Researcher: The binder covers a patch of strands and neighbouring loops on a DUF402 domain-containing protein from Propionibacteriales.

The target is: MLGFVVMGVESVRVVFTKWGGGQHWESVGRVLGEDECGTWVGGVRGRRLSRPGHDVVLPYGTAMLVPADSGFVACFNEPRDGADAAGCSTYVDITTVPQWGNGAVTMVDLDLDVVQRWSGEVEVHDEDEFAEHQESLGYPEEVVALAERSCADVRRAVEAGDAPFDGRANAWLERLTELT

The starting minibinder, of 67 residues, is: SRADPLSKLLKLAKKYLEEFEKAKGGKPTKEEFLEVAKKAYKEVSGKDSIDSGDVEFLKMNLNVEFV

Predicted structure:
Amino acid sequence: MLGFVVMGVESVRVVFTKWGGGQHWESVGRVLGEDECGTWVGGVRGRRLSRPGHDVVLPYGTAMLVPADSGFVACFNEPRDGADAAGCSTYVDITTVPQWGNGAVTMVDLDLDVVQRWSGEVEVHDEDEFAEHQESLGYPEEVVALAERSCADVRRAVEAGDAPFDGRANAWLERLTELT
Amino acid sequence: SRADPLSKLLKLAKKYLEEFEKAKGGKPTKEEFLEVAKKAYKEVSGKDSIDSGDVEFLKMNLNVEFV
């Protein structure tokens, strides 16, 4: 029997690693709940996103979708005052399938990102880094294939406005605001 | 990769601010900081002008002191 994630102040560490176990980006989020697309984790304004030698304080909230069985993590960002060409409405990291445990959700970053700008434009980023890391970090062929398939599927879904990129994140962003 | 465009902007702006302060031997004026920020923003976004939200983001994360 699955338990319900009731509204919470429940905190979770969101932990990206590199292939091979090295530390990548880490932050703390709040579990908002679940729907058929996965588990939603809220990131508040002022949250710290960190990795060795780097710290960023983000000025906007985000609703992060963590799928149960898909190789990505999607952040849907709260609108900011003033248009922002460097920012985005949607930021999707292509990853291994997220794994929950020990107060954390963990995934391996596989370099590729699908980004939707506030203009609506959809971009794929870091293809050169992905190509380099296949050799330097030793991605197995099946991991490369998963990342490429996930990236293509995510890009298509974002462009089409298919779930979970269908506007449903707005309700989760509202929920985040009510809890903080 | 967690290639947040704001993270890229911050990294580049920090580099240019450090170079500026070293060359000047002191803290920037608000106008000088804006020029540093525009340089970094151009490289990240391609735009010649920086939105006010991105200026505030940089101020927040760089803890800039102005003369």

Modeller: The structures and outcomes are all computed, so treat them as plausible estimates rather than measurements. Each variant is compared with its parent, the best design so far.

Researcher: Take S1G, R2F, A3P and V44I. Binder Ser1 to Ala3 hydrogen-bond to the target, Arg2 salt-bridges target Asp93, and Val44 grazes target Ala86. Favourable or unfavourable?

Modeller: Neither; the prediction is about neutral, so the parent stays. Phe2 packs against target Trp25, Leu49, Val56 and Leu58, perhaps offsetting the lost polar contacts.

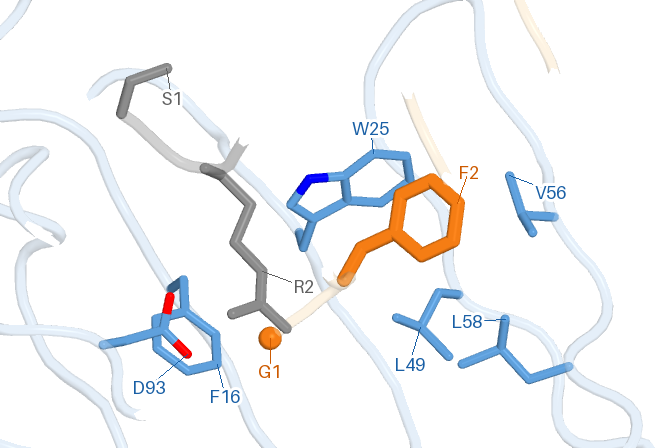
R2F and S1G near target Trp25 and Asp93, with old side chains gray, new ones orange and target residues blue. These views use one predicted model apiece and draw its polar contacts as dashes; a bond that most other predictions lack is treated as absent in the text.

Researcher: Do S1G and G53L tighten or loosen the complex? Binder Ser1 touches target Asp111, and Gly53's backbone bonds to target Arg80.

Modeller: They loosen the modelled complex, leaving no reliable pose. S1G was tolerated in other company, so I suspect the bulky leucine.

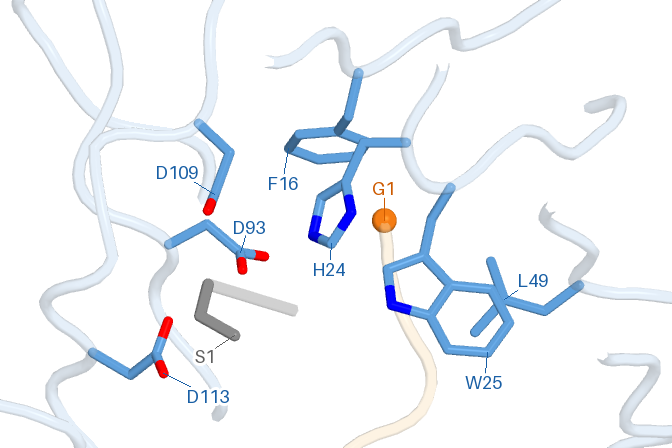
S1G overlaid on the parent's pose, near target Asp93 and Asp109.

Researcher: Which way do L6W and M60V push binding? Binder Leu6 rests on target Tyr60, and Met60 on target Val57.

Modeller: Sharply downward, in the prediction. The placement is uncertain; tryptophan may crowd the interface, but neither edit is isolated.

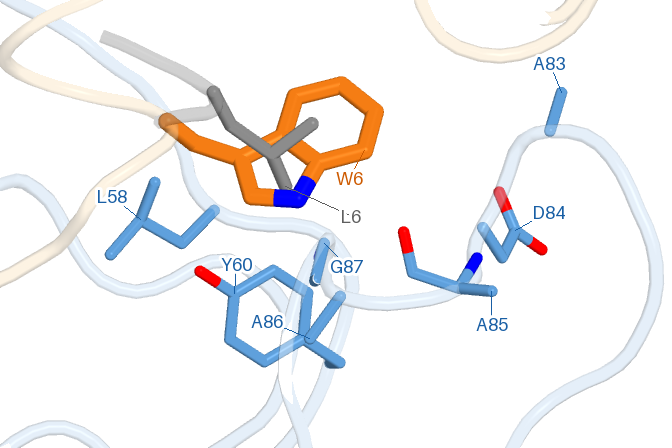
L6W near target Leu58 and Tyr60.

Researcher: Are D4G and Y41Q favourable? Binder Asp4 hydrogen-bonds to target Tyr60, and Tyr41 to target Ala85's backbone.

Modeller: They are predicted to be strongly unfavourable, with no dependable pose. Glycine might fray the first helix, while glutamine gives up aromatic packing.

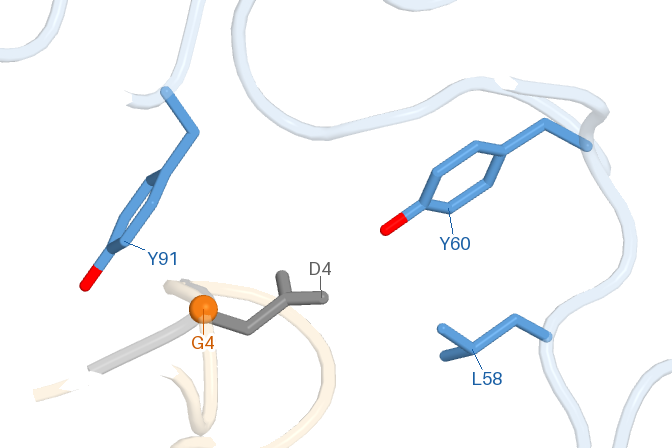
D4G near target Tyr60 and Tyr91.

Researcher: S1N and D4N change binder residues bonded to target Asp109 and Tyr60, respectively. Tighter or looser?

Modeller: Looser, as computed. The new contacts are too uncertain to explain why.

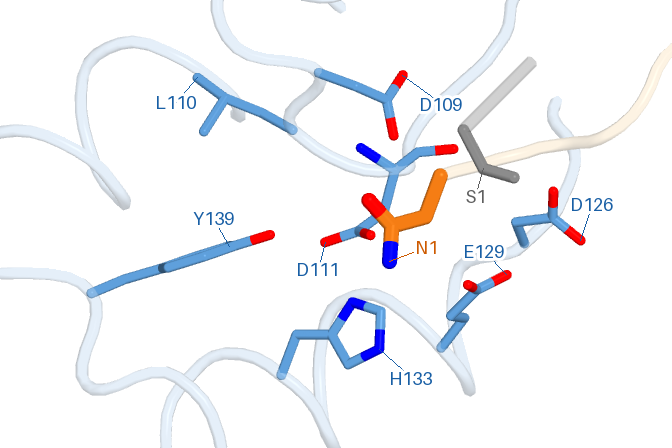
S1N overlaid on the parent's pose, near target Asp109 and Asp111.

Researcher: Where do S7D and S49E send binding? Binder Ser7 skims target Trp25, Leu49 and Val56; Ser49 has no lasting partner.

Modeller: Steeply upward in the prediction, making this the parent. Asp7 packs against target Trp25 and hydrogen-bonds to target His54. Glu49 still lacks a partner, so Asp7's carboxylate, a good hydrogen-bond acceptor, seems the likelier contributor, though it isn't tested alone.

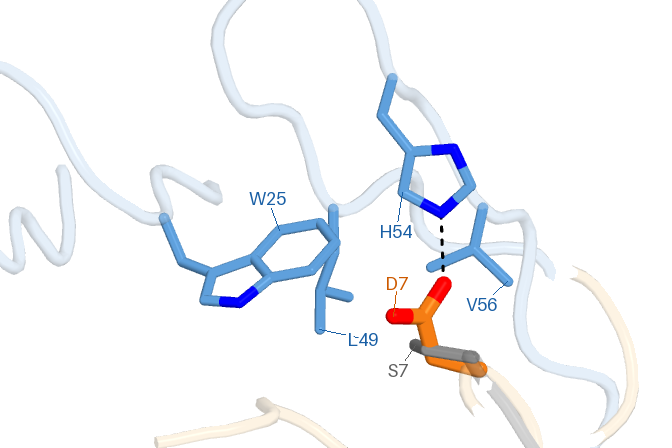
S7D near target Trp25 and His54.

Researcher: Are P5Y and M60V favourable? Binder Pro5 lies against target Gly87, Cys88 and Tyr91, and Met60 against target Val57.

Modeller: Strongly favourable, by prediction, and both carry forward. The pose shifts, with Tyr5 against target Tyr91 and Val60 against target Val57 and Pro59. Aromatic and compact hydrophobic packing may suit these patches. M60V also accompanied the L6W loss, which now points more toward that tryptophan.

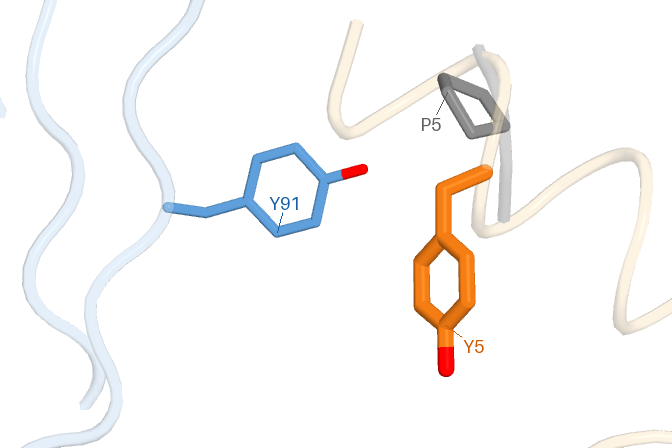
P5Y near target Tyr91.

Researcher: Consider R2K, K47L, S52R and E56K. Binder Arg2 touches target Cys75 and Tyr91, Lys47 salt-bridges target Glu121 and Glu123, Ser52 bonds to target Asp84, and Glu56 meets target Pro59. Tighter or looser?

Modeller: The modelled complex is much looser and has no trustworthy pose. Removing Lys47's charge pairing could matter, but four edits obscure the cause.

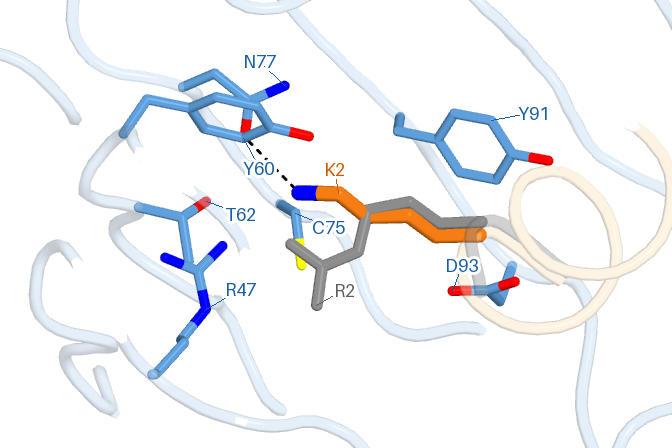
R2K near target Cys75 and Tyr91.

Researcher: Which way does binding go with F57Y and N61I? Binder Phe57 covers target Val56 through Pro59, and Asn61 bonds to target Val57's backbone.

Modeller: Predicted binding falls steeply. The binder shifts, Tyr57 only brushes the target, and Ile61 loses steady contact. Isoleucine's side chain cannot hydrogen-bond, and a hydroxyl may suit this hydrophobic patch poorly.

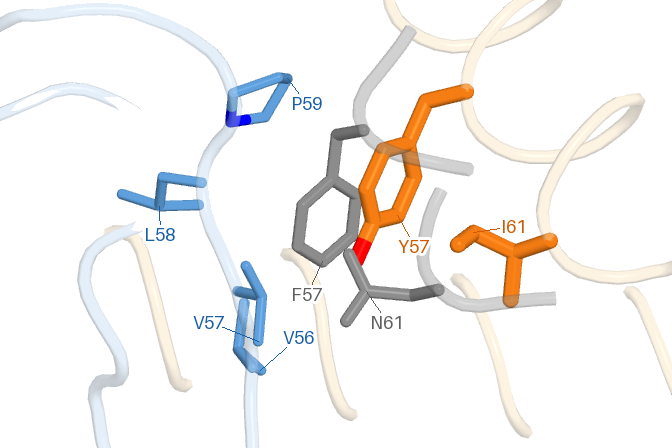
F57Y and N61I near target Val56, Val57 and Pro59.

Researcher: Are R2Y, V36I, D51L and D54Y favourable? Binder Arg2 touches target Cys75 and Tyr91, near target Arg47. Val36 has no steady contact, while Asp51 and Asp54 only graze the target.

Modeller: Favourable, as computed, and this becomes the parent. Tyr2 keeps that packing and hydrogen-bonds to target Tyr60 and Asn77. Tyr54 meets target Ala85, while Ile36 and Leu51 make little or no contact. The new bonds and relief of arginine repulsion may help, though the credit is shared.

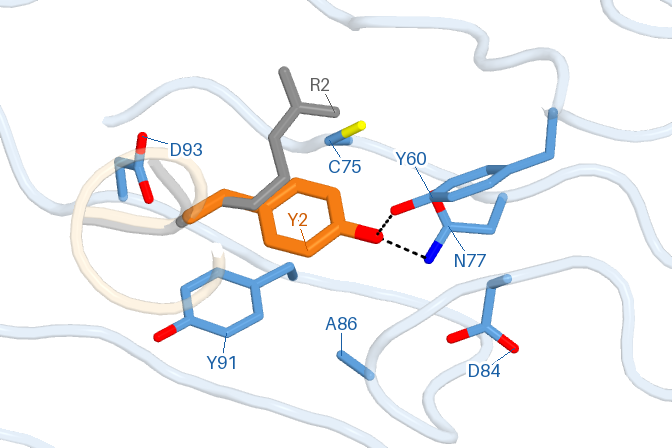
R2Y near target Tyr60, Cys75 and Asn77.

Researcher: Do L10Q and F57T tighten or loosen it? Binder Leu10 skims target Asp55 and Val56; Phe57 contacts target Val56, Pro59 and Ala85.

Modeller: They greatly loosen the predicted complex, leaving its arrangement unclear. Threonine is probably too small to replace the ring, and glutamine may disturb helix packing.

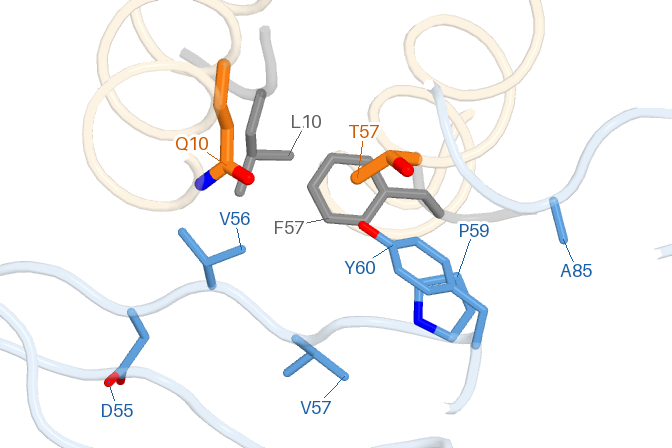
F57T and L10Q near target Val56 and Pro59.

Researcher: Where do K11L and Y41W push binding? Binder Lys11 grazes target His54, and Tyr41 hydrogen-bonds to target Ala86 and Arg117.

Modeller: Nowhere much in the prediction, so the parent stays. Trp41 keeps the Ala86 packing without those bonds, and binder Glu49 loses a salt bridge to target Arg117. New packing by binder Leu6 and Leu51 may compensate.

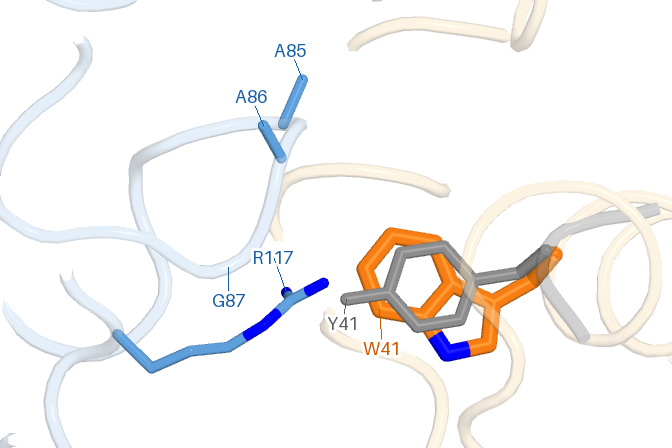
Y41W near target Ala86 and Arg117.

Researcher: Are A3L, Y5S, E56Y and V60M favourable? Binder Ala3 touches target Trp25, Tyr5 meets target Ala86, Tyr91 and His125, and Glu56 and Val60 share target Pro59.

Modeller: They are expected to be very unfavourable. Leu3 and Tyr56 add contacts, but Ser5 disengages and binder Tyr2 loses target Cys75 and Asn77. Those losses plausibly outweigh the gains.

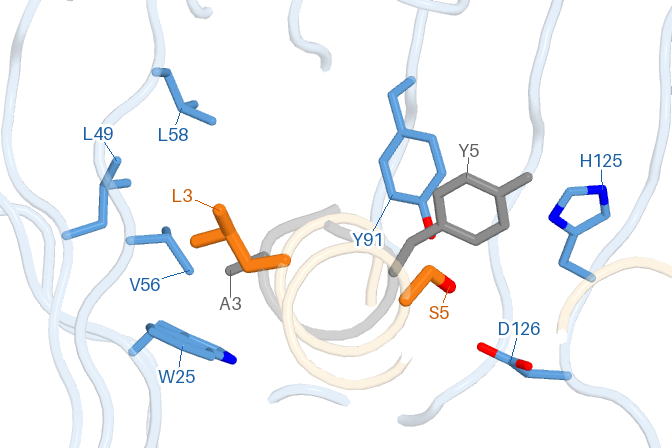
A3L and Y5S near target Trp25, Tyr91 and His125.

Researcher: With Y2V and A3M, is it tighter or looser? Binder Tyr2 bonds to target Tyr60 and Asn77, and Ala3 sits against target Trp25.

Modeller: Far looser in the model, without a settled pose. Valine cannot supply tyrosine's hydroxyl, and methionine may be too long here.

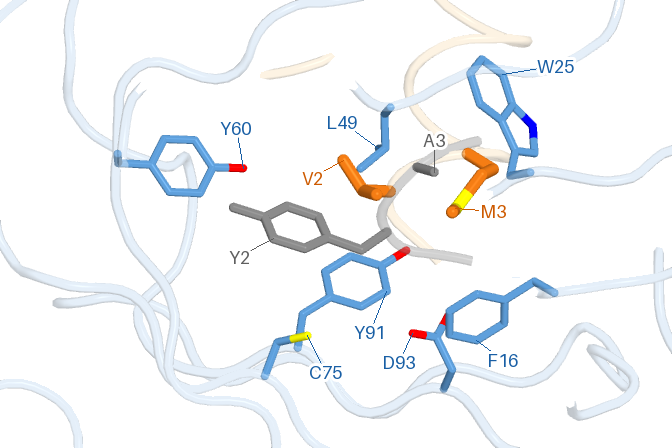
Y2V and A3M near target Trp25, Tyr60 and Cys75.

Researcher: Which direction for Y2H, Y5R, Y41H and E56S? Binder Tyr2 and Tyr5 both touch target Tyr91, Tyr41 meets target Ala86, and Glu56 target Pro59.

Modeller: Computed binding drops sharply. His2 keeps only Tyr91, and His41 disengages. Arg5 salt-bridges target Asp126 and Ser56 bonds to target Asp84, apparently too little to replace the tyrosines' contacts.

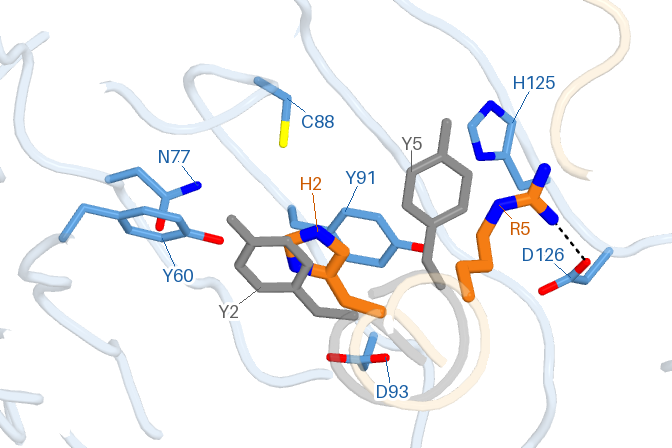
Y2H and Y5R near target Tyr91, His125 and Asp126.

Researcher: Are A3L and D4P favourable? Binder Ala3 touches target Trp25, and Asp4 hydrogen-bonds to target His24 and Trp25.

Modeller: Strongly unfavourable, the prediction says, with no clear placement. Losing Asp4's bonds may hurt, as may the extra bulk at position 3.

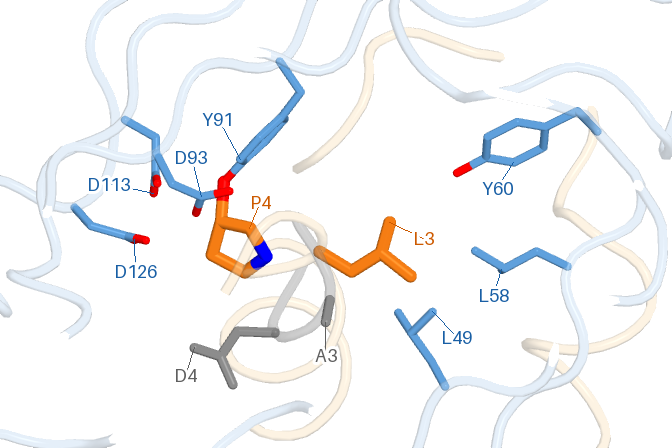
D4P and A3L near target Leu49, Leu58 and Tyr91.

Researcher: Do Y5W and Y54K tighten or loosen it? Binder Tyr5 lies against target Ala86, Tyr91 and His125, and Tyr54 against target Ala85.

Modeller: They loosen the modelled complex greatly, and the pose is unreliable. Tryptophan may not fit tyrosine's space, or lysine may pack poorly against alanine.

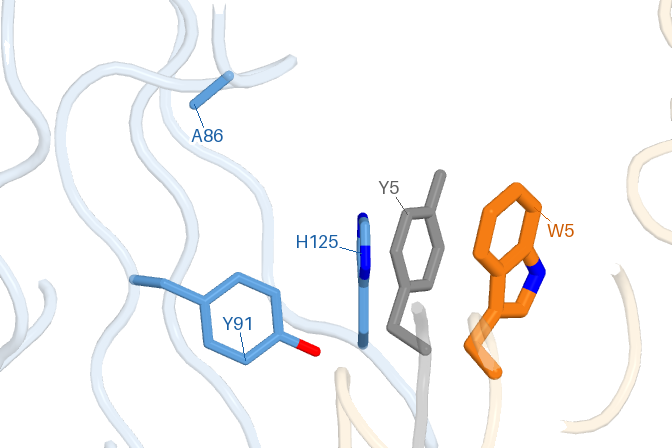
Y5W near target Ala86, Tyr91 and His125.

Researcher: Which design comes out best overall?

Modeller: The one carrying R2Y, P5Y, S7D, V36I, S49E, D51L, D54Y and M60V. It is predicted to bind far better than the start, with a confidently modelled interface.

Its sequence is: SYADYLDKLLKLAKKYLEEFEKAKGGKPTKEEFLEIAKKAYKEVSGKDEILSGYVEFLKVNLNVEFV

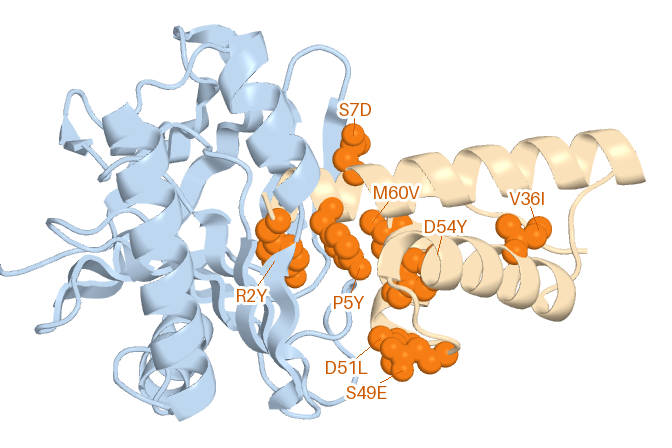
The final complex, with the target pale blue, the binder pale orange and changed side chains as orange spheres.

Researcher: What does this target want from a binder?

Modeller: On the binder's first helix, the predictions favour Tyr2 bonding to target Tyr60 and Asn77, Tyr5 against target Tyr91 and His125, and small Ala3 beside target Trp25. Binder Asp4 and Asp7 supply acceptors for target His24, Trp25 and His54.

Along target Val56 to Pro59, they favour hydrophobic binder Phe57 and Val60, with Asn61 bonding to the backbone. A large aromatic at binder position 41 suits target Ala86, and binder Lys47 complements target Glu121 and Glu123.

They disfavour replacing the tyrosines at binder positions 2 and 5, making position 57 more polar, removing Asp4, or putting long side chains at 3 or tryptophan at 6. Because the edits came in groups, each single-position preference remains an inference.